# Reshaping a minibinder against GrdX

The binder covers a surface of GrdX, a protein from Eubacteriales, where a helix with both hydrophobic and polar side chains lies beside a long loop.

Target sequence: MFDLNKCILVTNNGRAASQYESSFGEIYLLTTYEEVLIKTRDLIYSHHKLLTHPQASSLKPNQTPYRSILLYSEGNRDNMDDIQLIEEAIGAFEKWSAVKRLPKYDEKILYDYQTIDLSMIENVIPKL

Starting binder, 63 residues: SESDAEKLIKYFRQLVKEGGLSLEEIIEKLRKYAKENLDEDSLGLVPIFAEQVEWILKASKIQ

Here is the predicted structure of the unmutated complex.
């Protein structure tokens, strides 16, 4: 059972930051997908624990503009598995970015991707 | 006044609550629901959401 006051949300989805404003001990609202990954890596190196995977297990280049990641603020001195996960996610992002930029989505599609990102968070919360 | 994206997400949450469905079964039910219940202009949501369903279900590192 996790203490929500020790949970950290790292996201570039403004709707997620707004909806969960009072739910977690800390929320980092960033601008880009890459910034979410880099902030998550910083927290892992500071021995915070991943509560969610930083990328999909799918190998397809199916990239959403949004990413939300949950971490726990204590107790991860043996962080090698989480380091591997975040470095793999950053490496995958770098490879994908070298191919080309994401399509310029219109506002309706961006809103839908934000809603999908919120669905991930809603699915995780009952497990905490 | 619920958007079609919100309807699709709400149905997805019901499927997850019910349990007992594989990833493929959830995706198929989402496709069927969309064809029967959403505006034709919103059917493009289905492939977008289907691509993310695995992520939504498996993102948690917690049992």
């Amino acid at each position: 059972m996790f203490d929500l006051n020790k949970c950290i949300l790292v996201t570039n989805n403004g709707r997620a930051a707004s909806q969960y404003e009072s739910s977690f001990g800390e929320i980092y609202l960033l601008t880009t997908y890459e910034e979410v990954l880099i902030k998550t890596r910083d927290l892992i190196y500071s021995h915070h624990k991943l509560l969610t995977h930083p990328q999909a297990s799918s190998l397809k280049p199916n990239q959403t503009p949004y990413r939300s990641i949950l971490l726990y603020s204590e107790g991860n001195r043996d962080n090698m598995d989480d380091i591997q996960l975040i470095e793999e996610a950053i490496g995958a992002f770098e490879k994908w970015s070298a191919v080309k930029r994401l399509p310029k989505y219109d506002e309706k599609i961006l809103y839908d991707y934000q809603t999908i990102d919120l669905s991930m968070i809603e699915n995780v919360i009952p497990k905490l | 006044s619920e958007s079609d994206a919100e309807k699709l997400i709400k149905y997805f949450r019901q499927l997850v609550k019910e349990g007992g469905l594989s990833l493929e079964e959830i995706i198929e039910k989402l496709r069927k629901y969309a064809k029967e219940n959403l505006d034709e202009d919103s059917l493009g949501l289905v492939p977008i959401f289907a691509e993310q369903v695995e992520w939504i279900l498996k993102a948690s590192k917690i049992q």

The binder's first and third helices rest on the target helix around Ile116, while its third helix and tail follow the target loop around His53. The structures and binding effects described here, however plausible, are computed rather than measured.

## Along the target helix

We begin with tryptophan in place of the binder's Ile9, which sits in the first helix against the target's Thr115, Ile116 and Ser119. Placed in the starting design, this change seems unfavorable to predicted binding and is dropped. No reliable bound structure emerges, perhaps because an indole is too bulky for this site.

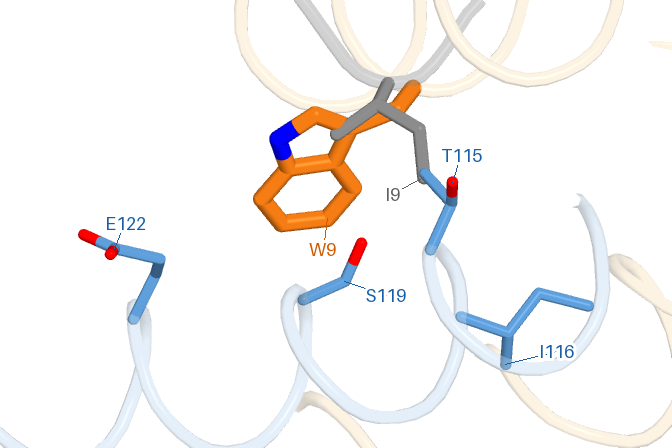
Tryptophan in place of Ile9, with the old side chain gray, the new one orange, and the target's Thr115, Ile116, Ser119 and Glu122 blue. Only one of the repeated predictions is pictured each time, with dashes for its possible hydrogen bonds; the description keeps to bonds found in a majority of the models.

Next come tryptophan in place of Phe49 and arginine in place of Ala59. Phe49, in the third helix, leans on the target's Ile116; Ala59, in the tail, touches the target's Met120 and hydrogen-bonds backbone to backbone with its His53. The variant is predicted to bind less strongly than the starting design, which stays. Its placement is uncertain, and either larger side chain could be crowding the interface.

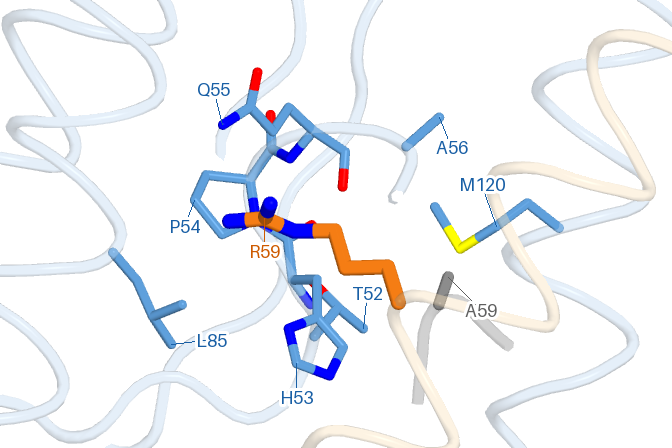
Arginine in place of Ala59, laid onto the earlier pose near the target's His53 and Met120.

Histidine in place of Ile9, with glutamate in place of Ala59, revisits the contacts around the target's Ile116 and His53. Applied to the starting design, the pair strongly disfavors modelled binding and is set aside. There is no trustworthy complex to inspect. A polar ring may suit isoleucine's hydrophobic site poorly, but the two effects cannot be separated here.

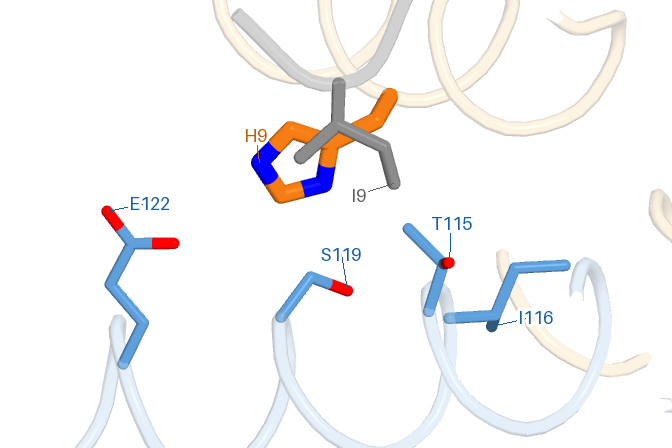
Histidine in place of Ile9, beside the target's Thr115, Ile116 and Ser119.

## The third helix and the target loop

Phenylalanine in place of Trp55 shrinks a third-helix ring that spans the target's His53, Gln55, Ala56, Arg67 and Met120. With this change, binding is expected to improve, and the variant becomes the best design so far. Phenylalanine keeps only the target's His53, Gln55 and Ala56 as partners. Lost contacts hardly explain a gain, though the smaller ring may settle more easily against the loop.

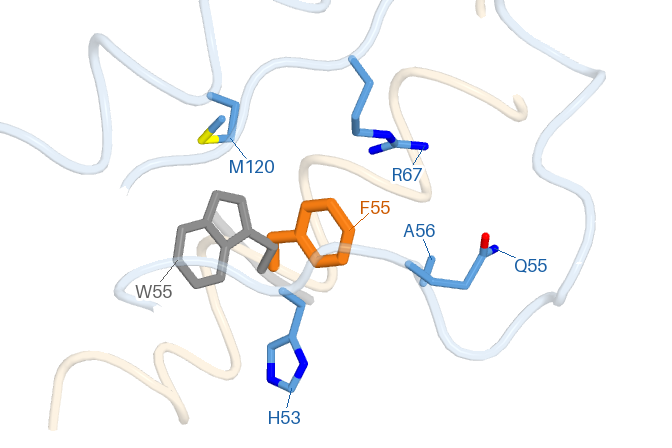
Phenylalanine in place of Trp55, with the old binder laid onto the new pose near the target's His53, Ala56 and Arg67.

Alanine in place of Pro47 alters a third-helix residue with no consistent target contact. The change is predicted to be roughly affinity-neutral, and proline stays. Alanine only grazes the target's Leu59, so presumably little is gained or lost.

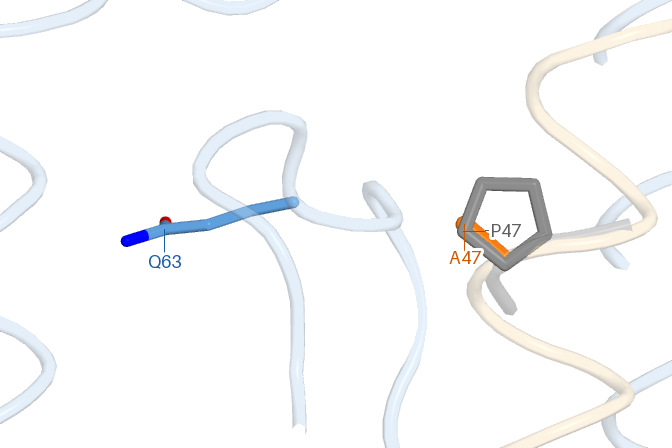
Alanine in place of Pro47, near the target's Gln63.

Now proline in place of Glu51 accompanies glutamate in place of Ala59. Glu51, in the third helix, touches the target's Ala56 and forms a salt bridge with its Arg67, while Ala59 at this stage just brushes the target's Lys127. In the best design so far, the pair seems favorable to computed binding, and both are carried forward.

Pro51 nestles against the target's Ala56, Leu59 and Arg67, and the backbone of Glu59 hydrogen-bonds to the target's His53. The binder's Ala50 reaches the target's Ser58, and the binder's Gln52 gains packing on the target's Ser119 and a hydrogen bond to its Asn123. Meanwhile, the binder's Phe55 leaves the target's Gln55 and Ala56. Compact packing may outweigh the lost salt bridge, but neither change can be credited alone.

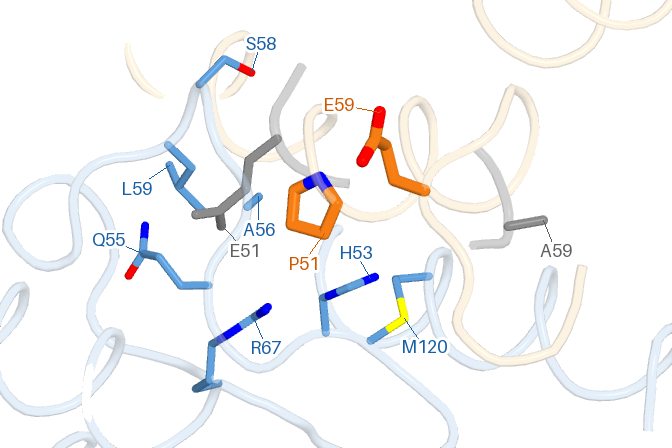
Proline in place of Glu51 and glutamate in place of Ala59, with the target's His53, Ala56, Leu59 and Arg67.

## Polar contacts across the interface

Leucine in place of Gln52 removes a third-helix amide that hydrogen-bonds to the target's Ser119 and Asn123, from a side chain lying against its Ser119 and Met120. The variant is predicted to bind far less strongly than the best design so far and is dropped. The binder sits differently, with leucine on the target's Tyr113. Glutamine's hydrogen bonds, which leucine cannot make, probably help hold the helix in register.

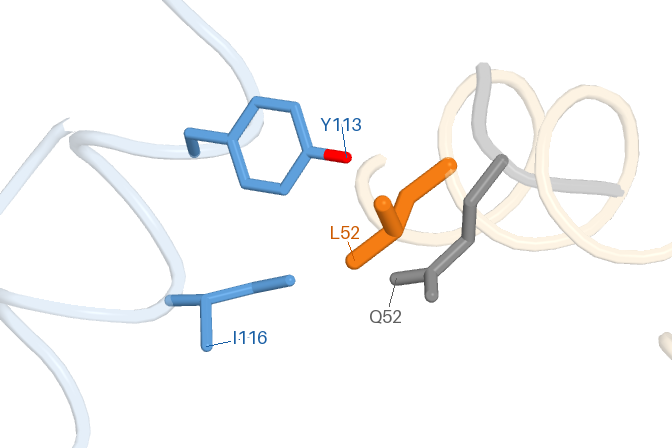
Leucine in place of Gln52, with the old binder laid onto the new pose near the target's Tyr113 and Ile116.

Glutamine in place of Pro47 changes a residue that by now rests on the target's Gln63. This strongly disfavors modelled binding, so proline remains. Glutamine keeps that contact, but the binder's Glu54 loses its packing on the target's Ala56 and its hydrogen bonds to the target backbone at Ser57 and Ser58. Since alanine was tolerated, albeit in an earlier design, the longer polar side chain may matter more than the missing ring.

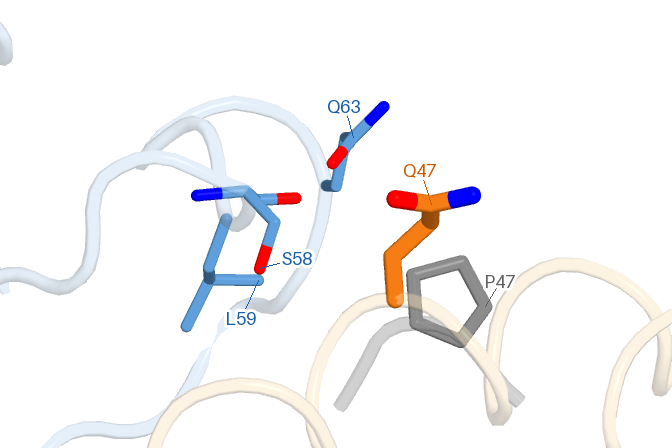
Glutamine in place of Pro47, beside the target's Ser58, Leu59 and Gln63.

The next variant has threonine in place of Phe49, which touches the target's Ile116, and asparagine in place of Glu59, whose backbone bonds to the target's His53. If both are introduced, binding is expected to weaken greatly, and neither is kept. The binder cannot be placed with confidence. Small, polar threonine would plausibly cover the isoleucine poorly, though asparagine may contribute.

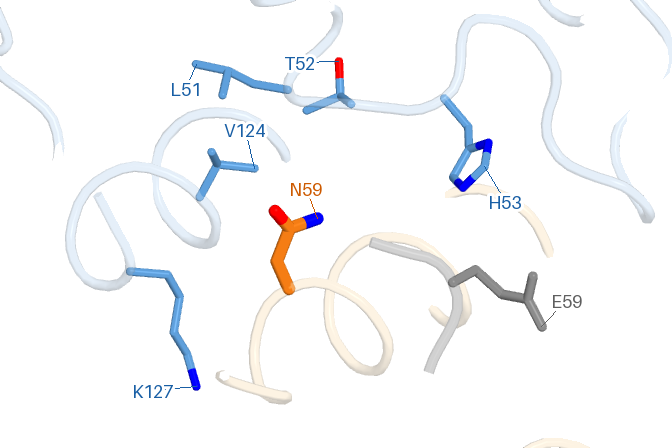
Asparagine in place of Glu59, laid onto the earlier pose near the target's His53, Val124 and Lys127.

Valine in place of Glu54 comes with aspartate in place of Glu59. From the third helix, Glu54 lies against the target's Ala56 and Ser57, hydrogen-bonding to that serine's side chain and to the target backbone at Ser57 and Ser58; Glu59 holds the target's His53. Together the changes are predicted to reduce affinity sharply and are discarded.

Valine meets the target's His53, while aspartate scarcely reaches its Lys127. Contacts shift elsewhere too, with several gained along the target helix. Losing the carboxylate that grips the loop is a likely cost, although this variant does not isolate it.

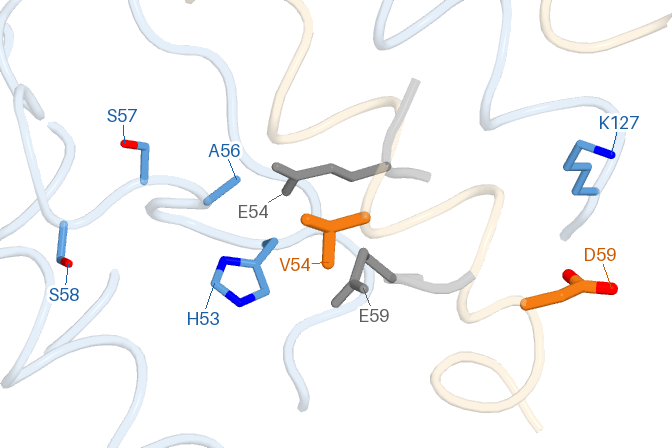
Valine in place of Glu54 and aspartate in place of Glu59, with the target's His53, Ser57, Ser58 and Lys127.

In the first helix, phenylalanine in place of Arg13 replaces a salt-bridge partner of the target's Glu122. The change seems highly unfavorable to predicted binding, and arginine stays. The ring lies on the target's Asn123, which loses its hydrogen bond to the binder's Gln52, and some packing on the target's Ser58 and Ser119 also goes. The cost probably combines a lost charge pair with disturbed neighbors.

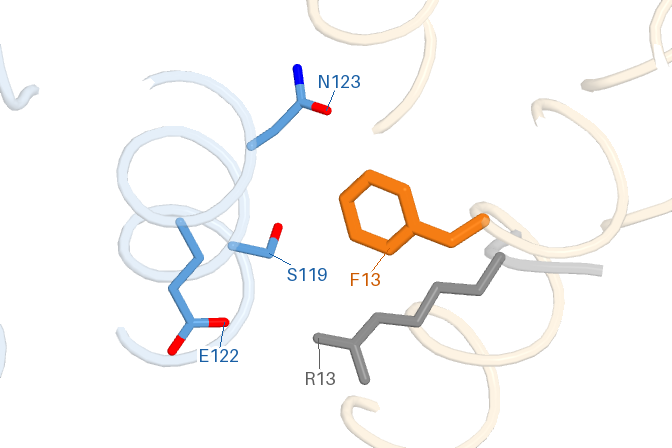
Phenylalanine in place of Arg13, near the target's Ser119, Glu122 and Asn123.

## Around the target's Asp112, Tyr113 and Ile116

Alanine in place of Ile48 shortens a third-helix side chain touching the target's Thr64, Tyr113 and Ile116. The variant is predicted to bind more strongly than the best design so far and takes its place. Alanine touches only the target's Tyr113, but the target's Ile116 now receives packing from the binder's Leu45 and, on its backbone, a hydrogen bond from the binder's Gln52. Less bulk apparently lets the helix sit closer.

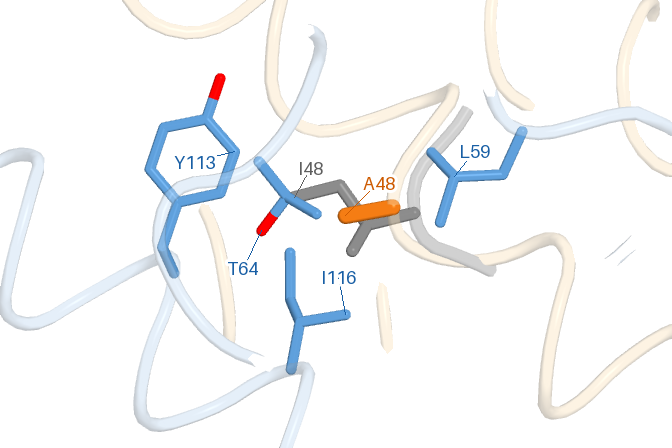
Alanine in place of Ile48, among the target's Leu59, Thr64, Tyr113 and Ile116.

Threonine in place of Ser3 is then paired with leucine in place of Gln52. Ser3, just before the first helix, hydrogen-bonds to the target's Asp112, and Gln52 to the target's Ile116, Ser119 and Asn123. The pair strongly disfavors computed binding and is dropped. The binder shifts, leaving threonine without a stable partner and leucine on the target's Tyr113. This echoes leucine alone, making it the likelier cause.

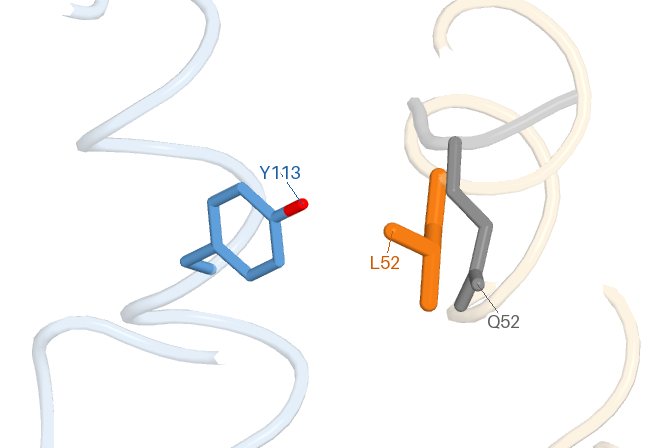
Leucine in place of Gln52, with the old binder laid onto the new pose beside the target's Tyr113.

Another variant combines proline in place of Gly44 with leucine in place of Gln52. The backbone of Gly44, in the third helix, hydrogen-bonds to the target's Tyr113, and Gln52 has the partners just described. With both changes, binding is expected to weaken greatly, so neither is retained. The binder adopts a different position, where neither new residue holds a steady contact. Losing the amide may suffice, leaving proline's effect unknown.

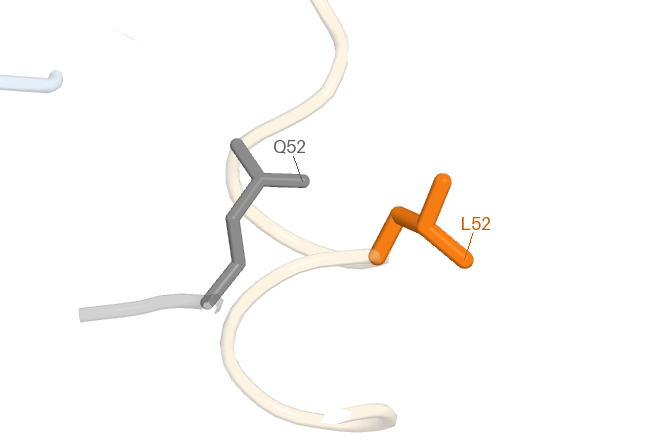
Leucine in place of Gln52, with the old binder laid onto the new pose and no target residue near enough to draw.

Threonine in place of Ser3 is also tried with tyrosine in place of Asp4. Ser3 bonds to the target's Asp112, which Asp4, in the first helix, only skims. The pair is modelled as about affinity-neutral and is not adopted. Threonine's hydroxyl can serve as serine's does, and the bond persists, while tyrosine stays marginal. Small gains and losses elsewhere seem to cancel.

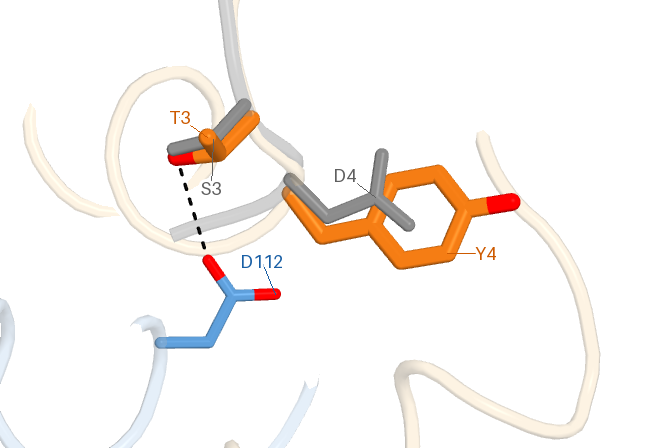
Threonine in place of Ser3 and tyrosine in place of Asp4, beside the target's Asp112.

Leucine in place of Phe49 exchanges the ring on the target's Ile116 for an aliphatic side chain. In the best design so far, this seems unfavorable to predicted binding, and phenylalanine stays. Leucine keeps the contact, but the binder's Pro51 parts from the target's Arg67. Phenylalanine's size and shape may fit best, which agrees with the tryptophan and threonine variants, though both carried another change.

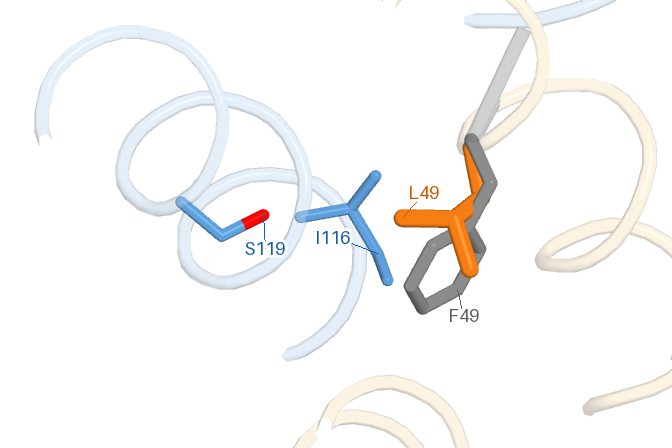
Leucine in place of Phe49, near the target's Ile116 and Ser119.

## The whole interface

The best design overall carries alanine in place of Ile48, proline in place of Glu51, phenylalanine in place of Trp55 and glutamate in place of Ala59. Its interface is confidently modelled, and its predicted binding is far better than at the start.

Final binder: SESDAEKLIKYFRQLVKEGGLSLEEIIEKLRKYAKENLDEDSLGLVPAFAPQVEFILKESKIQ

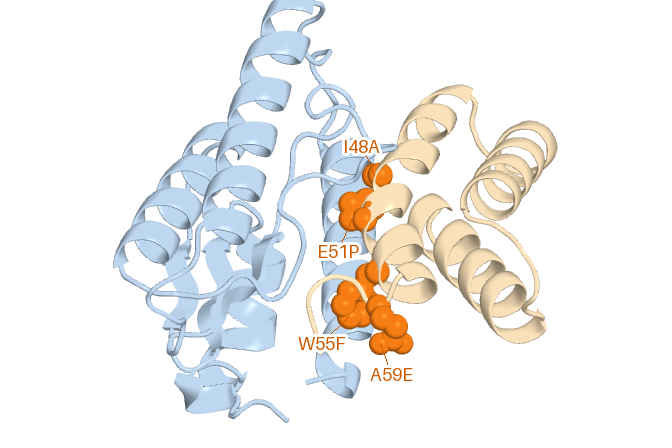
The final complex, with the target pale blue, the binder pale orange and the side chains that differ from the start as orange spheres.

Along the target helix, the predictions favor hydrophobic cover for Ile116, supplied by the binder's Ala5, Ile9, Leu45 and Phe49, with a small residue at binder position 48. They also favor polar anchors on the binder: Arg13 opposite the target's Glu122, and Gln52 bonding to the target's Ser119, Asn123 and Ile116 backbone.

At the target loop, they favor keeping the binder's Glu54 against the target's Ser57 and Ser58, and compact Pro51 together with Glu59 in the binder, though this evidence comes from paired changes. Binder position 55 does better with phenylalanine than tryptophan, and ends up on the target's Val124 and Lys127. On the binder, the predictions argue against a bulky ring at 9, glutamine at 47, a smaller side chain at 49, and hydrophobic replacements for the polar anchors.